Interviewer: How does a binder grip an exposed strand rich in serine and cysteine, where small side chains offer little to hold? That is the problem at this site on a GLPGLI family protein from Flavobacterium.

The target sequence is: MKFTLTCIAFLFSILCFSQSTENIPDNKEIVTFLEHLDVSGKKIEKIDQKIIRWTEYDIYGEQNLEIELSSFVSGILRNKSLQNYFKPEDLKFVEKQYLNQKDSVWQKTAFKKFSLTGPAEQKKISEHSKKGLKIGSNYSYSFSIPLFSLDKKYALVIQQFYCGLMCSDQCYYVYERNNNSDNWKVISSWNCSSS

The starting minibinder, 91 residues long, is: MRVIDNENLRVEIFEEDGYIAIYITNLSRSPPPKLSPEQLERLLEDLRPVLLEDFGLSPEEVERILEKIRRFLEERGIPPPGDTYAFFFPR

Modelled complex:
Amino acid sequence: MKFTLTCIAFLFSILCFSQSTENIPDNKEIVTFLEHLDVSGKKIEKIDQKIIRWTEYDIYGEQNLEIELSSFVSGILRNKSLQNYFKPEDLKFVEKQYLNQKDSVWQKTAFKKFSLTGPAEQKKISEHSKKGLKIGSNYSYSFSIPLFSLDKKYALVIQQFYCGLMCSDQCYYVYERNNNSDNWKVISSWNCSSS
Amino acid sequence: MRVIDNENLRVEIFEEDGYIAIYITNLSRSPPPKLSPEQLERLLEDLRPVLLEDFGLSPEEVERILEKIRRFLEERGIPPPGDTYAFFFPR
Repeated sequence: MKFTLTCIAFLFSILCFSQSTENIPDNKEIVTFLEHLDVSGKKIEKIDQKIIRWTEYDIYGEQNLEIELSSFVSGILRNKSLQNYFKPEDLKFVEKQYLNQKDSVWQKTAFKKFSLTGPAEQKKISEHSKKGLKIGSNYSYSFSIPLFSLDKKYALVIQQFYCGLMCSDQCYYVYERNNNSDNWKVISSWNCSSS
Repeated sequence: MRVIDNENLRVEIFEEDGYIAIYITNLSRSPPPKLSPEQLERLLEDLRPVLLEDFGLSPEEVERILEKIRRFLEERGIPPPGDTYAFFFPR
């Protein structure tokens, strides 16, 4: 009965692999996502080494409000406009990914396409901006980890563009995967800020 | 804190840890209407005296703030229904 036992073990492995489709995306999947972003502004060249953290407020929102007038206070799990892209089971998966958020910095060799910046480069960008010079290459992006839908068609990400203290924009974005090119394109944004 | 209501937009202005913060919230429940140039200018004109008089900013600071907001809204439109744009300017 060794052959029968081998077939059972093989089938069990297939079932485990099928269940793993709900597993938290690994670092390679996150890096692949970021390297395939089709941002609408200046291209991504430099990424701040600090990962933007999703907060409890970002996910759950203000719990004491009687009326949810703004996505700024409702949080992702209660944001009605996001329900066009994320079904209830997707929102549970988003919460699992948030709860698994661990790292505060990108790994030094994470990206093939981008360089990581630290405090020295961020300070250089800030000082360049103070001189009133054109931006040129003196800018960086910052990102959170992406929070994916179960089918990996949609991703939530916090994305900041930085070119100085008076030259910073941040939004929360929904990206949609293009099936033909594996690129991700912005389809919605909320909680945008600028300085 | 000062509050300006302009049609379906609520503008909140306050100081926070050395910054002037300006929040623009769309209070409507339907898809956002297009912001006409006239509506944008009225919003900025309502905001100007508050920044000058209530927050004591110089005319030069105020015009930089208004131009940043103008460019942002021209590029992105008004916030989606129920959403907020936040602007932060060092004092």

Designer: It begins by pairing backbones. The binder's fourth strand hydrogen-bonds to target Cys192 and Ser194, while its second helix lays side chains against the same stretch. All the structures and binding effects we discuss are computed predictions, not laboratory measurements.

Interviewer: Would the A86R mutant outcompete the starting design?

Designer: Plausibly yes, the prediction says, and it becomes the baseline. Binder Ala86, on the fourth strand, pairs with the backbone of target Cys192 and Ser194. Arginine keeps that pairing and adds a hydrogen bond to target Asn191, while binder Lys68 gains a salt bridge to target Asp169. The longer, polar side chain seems to reach a partner that alanine cannot.

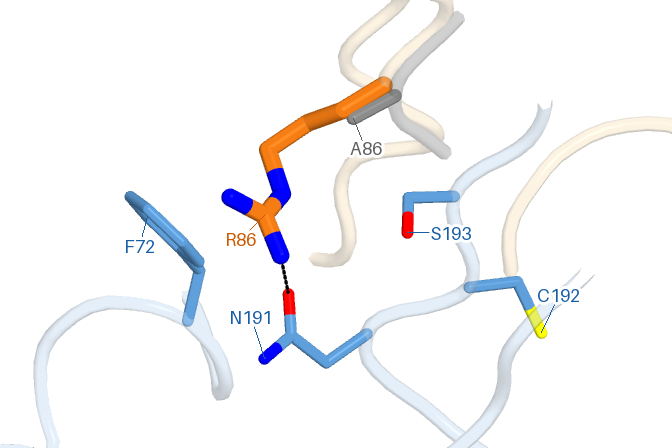
A86R, with the old side chain gray, the new one orange, and target Phe72, Asn191, Cys192 and Ser193 blue. The close-ups each come from a single predicted structure, whose polar contacts are dashed; the discussion ignores those that don't recur across predictions.

Interviewer: Does F72L/R76H hurt binding?

Designer: No, it is predicted to help greatly, and both mutations join the baseline. On the binder's second helix, Leu72 keeps phenylalanine's contact with target Cys192 but gives up Ser194. Where binder Arg76 touches only target Cys171, histidine also meets Tyr173, Cys192 and Ser189, hydrogen-bonding to the last. Binder Pro80 and Tyr85 also settle against target Trp190. A compact polar ring may suit this mixed patch, though neither mutation can take the credit alone.

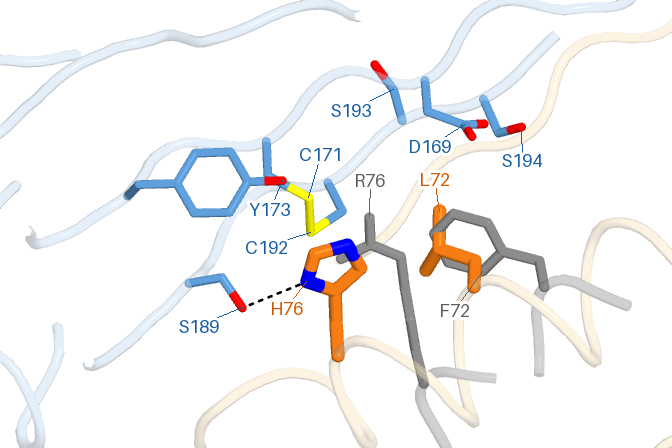
F72L/R76H near target Cys171, Tyr173, Ser189, Cys192 and Ser194.

Interviewer: Should I expect D83N/F89L to boost binding?

Designer: No, expect a steep decline. On the fourth strand, binder Asp83 rests against target Trp190 and hydrogen-bonds to the Asn191 backbone. The mutant docks differently, with Asn83 bonding to target Ser168 and Ser193, and binder Leu89 losing phenylalanine's contact with target Met166. Altering both ends of the strand may remove what keeps it aligned.

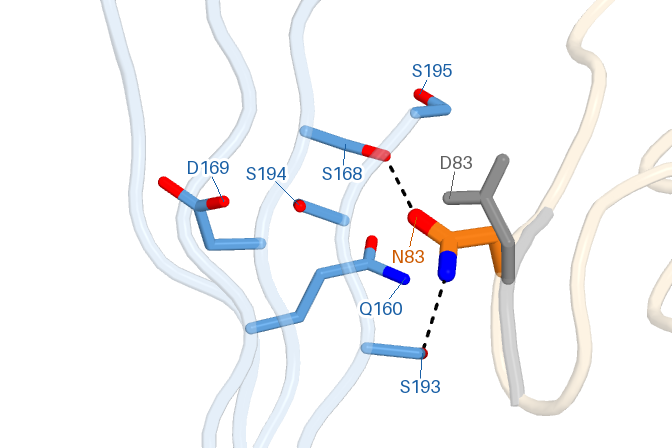
D83N, with the old binder laid onto the new pose, near target Ser168 and Ser193.

Interviewer: Any binding benefit from I65Y?

Designer: Yes, a predicted benefit, so it is carried forward. Binder Ile65, on the second helix, has no lasting contact with the target, whereas tyrosine reaches target Met166. Aromatic rings pack well against methionine, which probably outweighs the loss of binder Lys68's hydrogen bond to the target Ser195 backbone.

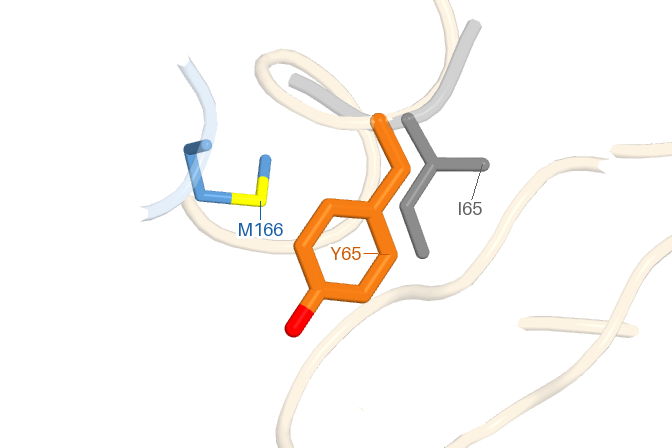
I65Y beside target Met166.

Interviewer: What happens to binding if we go with L72F/D83G?

Designer: Predicted binding gets much weaker. In the baseline, binder Leu72 touches target Cys192, and binder Asp83 holds target Trp190 and Asn191. The mutant cannot be placed reliably, so its contacts are unknown. Glycine may loosen the strand, but I cannot separate that from restoring the bulkier phenylalanine.

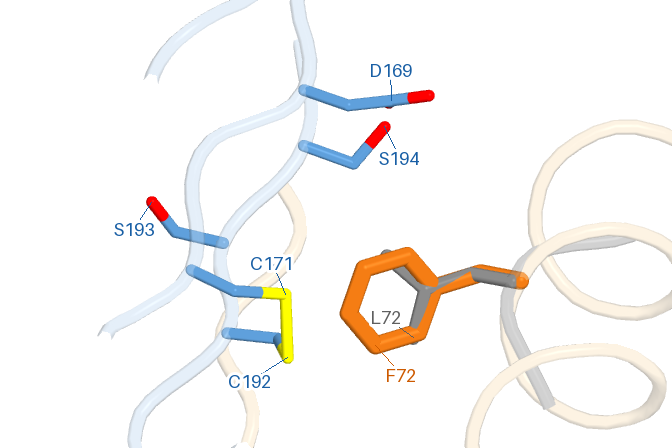
L72F laid onto the earlier design's pose, near target Cys171, Cys192 and Ser194.

Interviewer: What's the likely effect of K68P/Y85I?

Designer: A large predicted loss in binding. Binder Lys68 ties the helix to target Asp169, Ser194 and the Met166 backbone, while proline only grazes the last two residues. It has no charge and tends to disrupt helices. On the strand, binder Tyr85 covers target Trp190, Asn191 and Cys192, but isoleucine reaches only Cys192. Binder Leu72 also shifts from target Cys192 to Asp169. Either mutation could be costly.

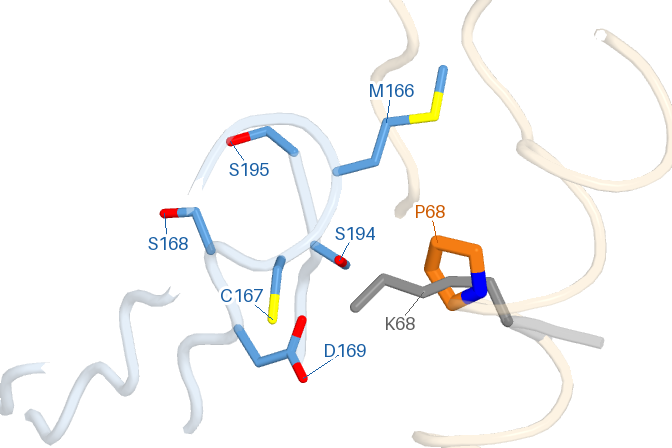
K68P near target Met166, Asp169, Ser194 and Ser195.

Interviewer: Would E12R outcompete the baseline?

Designer: No, it is predicted to lose. Binder position 12 lies on the second strand, and neither glutamate nor arginine keeps a contact with the target. Binder Lys68 regains its bond to the target Ser195 backbone, but the contacts do not explain the decline.

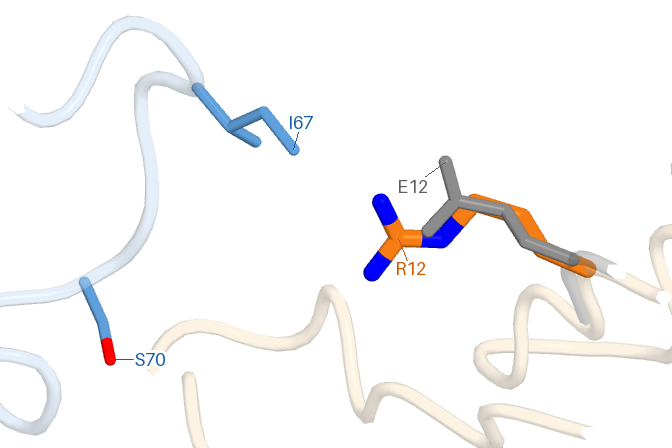
E12R with target Ile67 and Ser70.

Interviewer: Does G82Q/F87L hurt binding?

Designer: Yes, it hurts modelled binding badly. Both sit on the binder's fourth strand. Gln82 brushes target Phe72 where glycine has no stable contact, and binder Leu87 meets target Ser194 as phenylalanine does. The losses appear on the helix: binder Tyr65 leaves target Met166, binder Lys68 loses its bond to target Ser194, and binder Leu72 leaves target Cys192. Perhaps these strand residues influence how the helix sits.

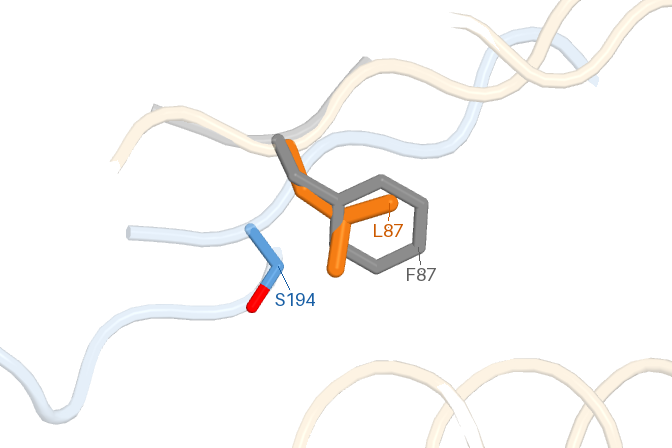
F87L beside target Ser194.

Interviewer: Should I expect H76N/P90F to strengthen binding?

Designer: No, expect a sharp drop, with no trustworthy docked arrangement. Asparagine can hydrogen-bond but lacks the ring that binder His76 sets against target Cys171, Tyr173 and Cys192. At the strand's end, binder Pro90 fits against target Leu165 and Met166, where phenylalanine might be too large. Both explanations are tentative.

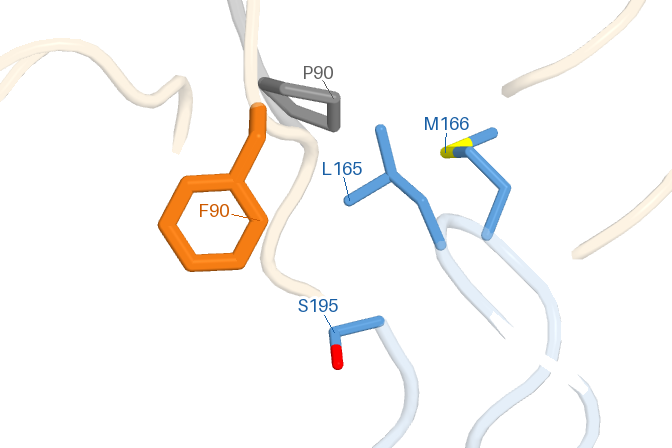
P90F laid onto the earlier design's pose, near target Leu165, Met166 and Ser195.

Interviewer: Is there any benefit from D83Y?

Designer: None. It is a severe predicted liability, and the binder finds no convincing placement. This single mutation shows that binder position 83 matters in its own right. I infer that a large ring cannot reproduce aspartate's close fit against target Trp190 and its bond to the Asn191 backbone.

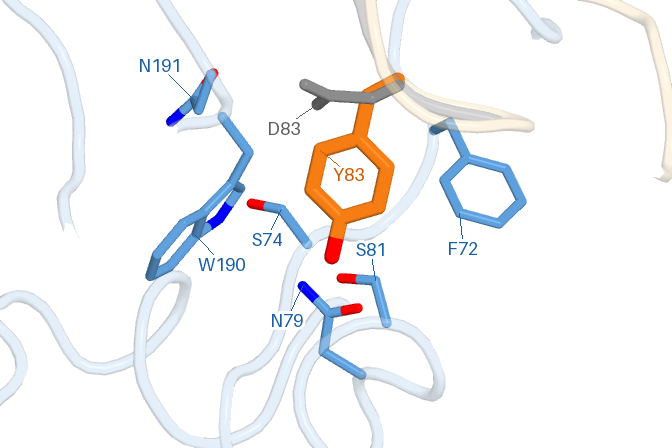
D83Y laid onto the earlier design's pose, near target Phe72, Trp190 and Asn191.

Interviewer: What happens with G82Y/D83Q?

Designer: Computed binding becomes far weaker, and the docking is again uncertain. Tyrosine adds bulk where binder Gly82 has no side chain, while glutamine is longer than Asp83 and uncharged. The result fits a need for a short, charged group beside target Trp190 and Asn191, although the tyrosine may share the blame.

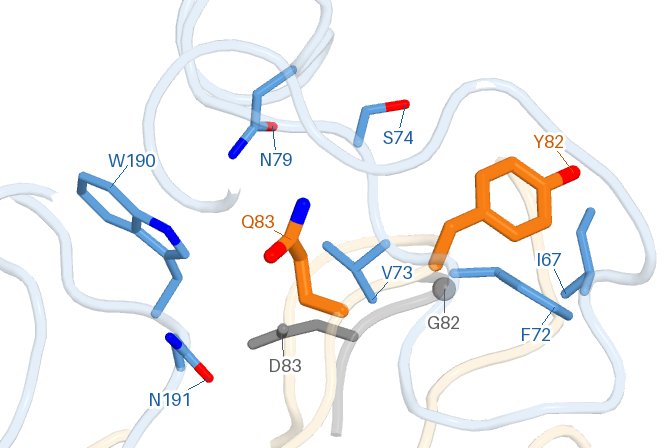
G82Y/D83Q near target Phe72, Ser74, Trp190 and Asn191.

Interviewer: What's the likely effect of Y85I alone?

Designer: Likely a large loss in predicted binding. Isoleucine keeps target Cys192 but gives up Trp190 and Asn191, and binder Leu72 and His76 both lose their contact with target Cys192. New hydrogen bonds from binder Gly82 and Asp83 to target Ser71 do not compensate. Tyrosine's broad ring appears to span a surface that the shorter, branched side chain cannot, so this mutation is damaging even without K68P.

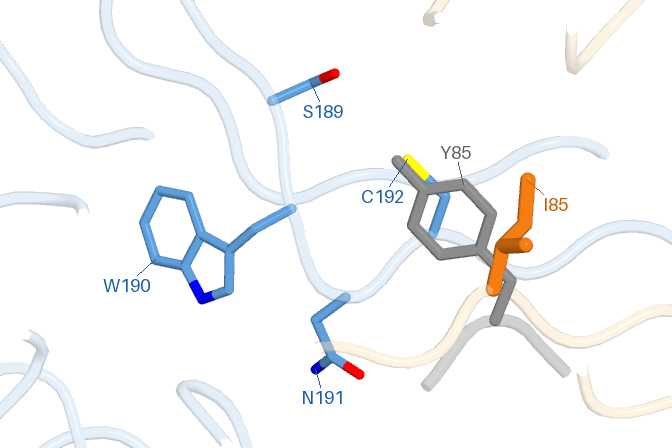
Y85I near target Ser189, Trp190, Asn191 and Cys192.

Interviewer: Would P59E beat the baseline for the target?

Designer: Plausibly not; they are predicted to be evenly matched, so the baseline stays. Binder position 59 is on the second helix, but neither proline nor glutamate engages the target there.

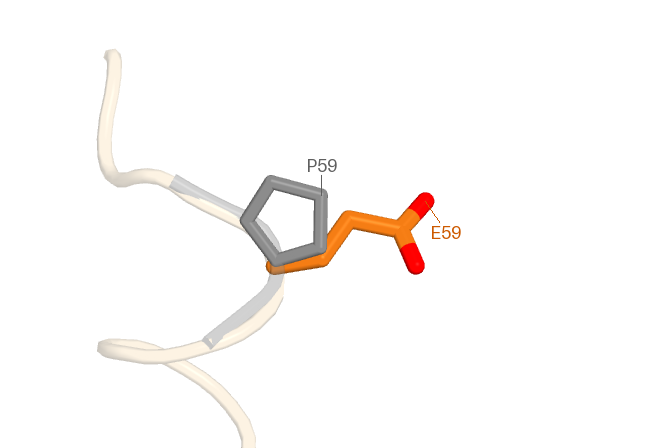
P59E, with no target residue close enough to draw.

Interviewer: Does S30E hurt binding?

Designer: No, predicted binding is essentially unchanged, and the mutation is not kept. This binder loop position makes no persistent target contact with either side chain, so the added charge presumably has little to act on.

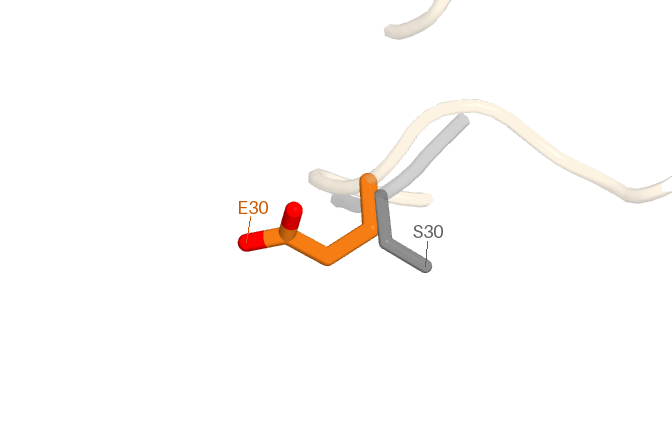
S30E, with no target residue near enough to show.

Interviewer: Should I expect a boost from E12D/E75K?

Designer: No, expect a decline. On the second helix, binder Glu75 only skims target Ser40, while lysine hydrogen-bonds to it. Binder Lys68 also regains the target Ser195 backbone, and binder Asp12, like glutamate, has no regular target partner. These contacts leave the loss unexplained, a reminder that extra hydrogen bonds need not improve a design.

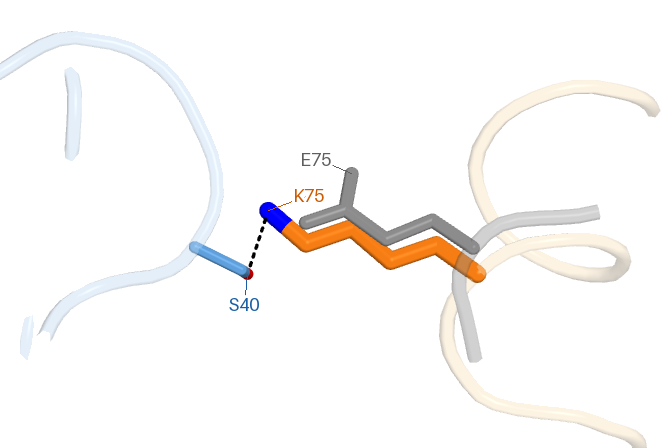
E75K beside target Ser40.

Interviewer: Any gain from H76F/R86G?

Designer: None. It is a major predicted liability, with no dependable picture of the complex. Phenylalanine keeps a ring at binder position 76 but cannot make histidine's hydrogen bond to target Ser189. Glycine removes the binder Arg86 side chain that bonds to target Asn191, and may make the paired strand too flexible. Their effects cannot be separated here.

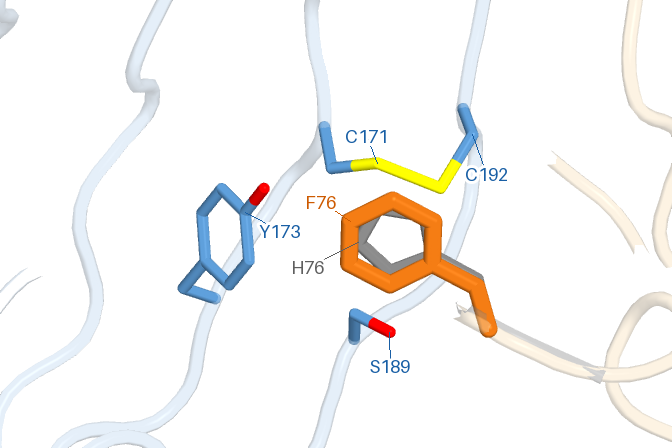
H76F laid onto the earlier design's pose, near target Cys171, Tyr173, Ser189 and Cys192.

Interviewer: What happens to binding with E12V/G82I?

Designer: It gets weaker in the prediction. Neither binder position holds the target in the baseline. Now binder Val12 grazes target Leu69, binder Ile82 lies against target Phe72, and binder Lys68 again bonds to the target Ser195 backbone. None of this accounts for the decline. Every mutant replacing binder Glu12 fares worse, which might reflect a role within the binder, but the same is true of Gly82.

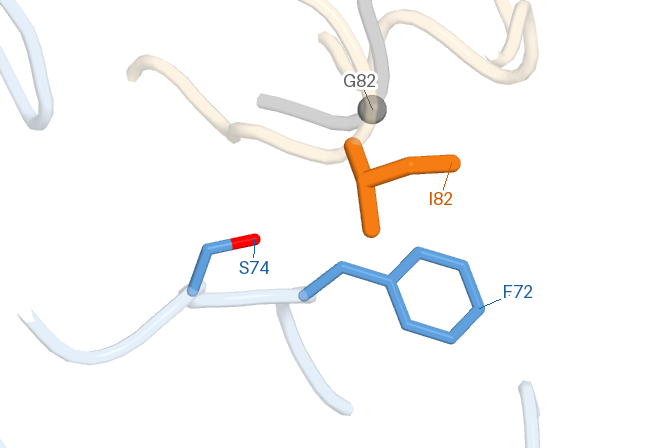
G82I near target Phe72 and Ser74.

Interviewer: Which design comes out best overall?

Designer: The one carrying I65Y/F72L/R76H/A86R. It is predicted to bind far better than the start, and its interface is modelled with confidence.

Its sequence is: MRVIDNENLRVEIFEEDGYIAIYITNLSRSPPPKLSPEQLERLLEDLRPVLLEDFGLSPEEVERYLEKIRRLLEEHGIPPPGDTYRFFFPR

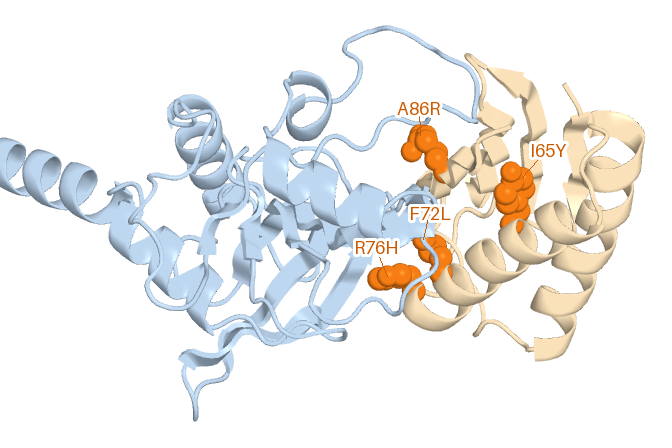
The whole final complex, with the target pale blue, the binder pale orange, and side chains that differ from the start as orange spheres.

Interviewer: So what does this target want from a binder?

Designer: The predictions favor a strand paired with the backbone of target Cys192 and Ser194 through binder positions 86 and 88, with side chains securing it on both flanks. Around target Trp190 and Asn191, they favor the binder's short, acidic Asp83, broad aromatic Tyr85 and long hydrogen-bonding Arg86, supported by Pro80. Around target Met166, they favor the rings of binder Tyr65, Phe89 and Pro90, with Phe87 against target Ser194.

On the helix, the preferred design sets positive Lys68 against target Asp169, aliphatic Leu72 against target Cys192, and the polar ring of His76 beside target Tyr173 and Ser189. Single mutations support the choices at binder positions 65, 83, 85 and 86, while the others rest on paired mutations or contacts alone.

The predictions argue against replacing binder Asp83 or shrinking Tyr85 and, less directly, against proline within the contacting part of the helix, glycine in the paired strand, or bulk at position 82. They also favor leaving binder Glu12 alone, even though it has no steady partner on the target.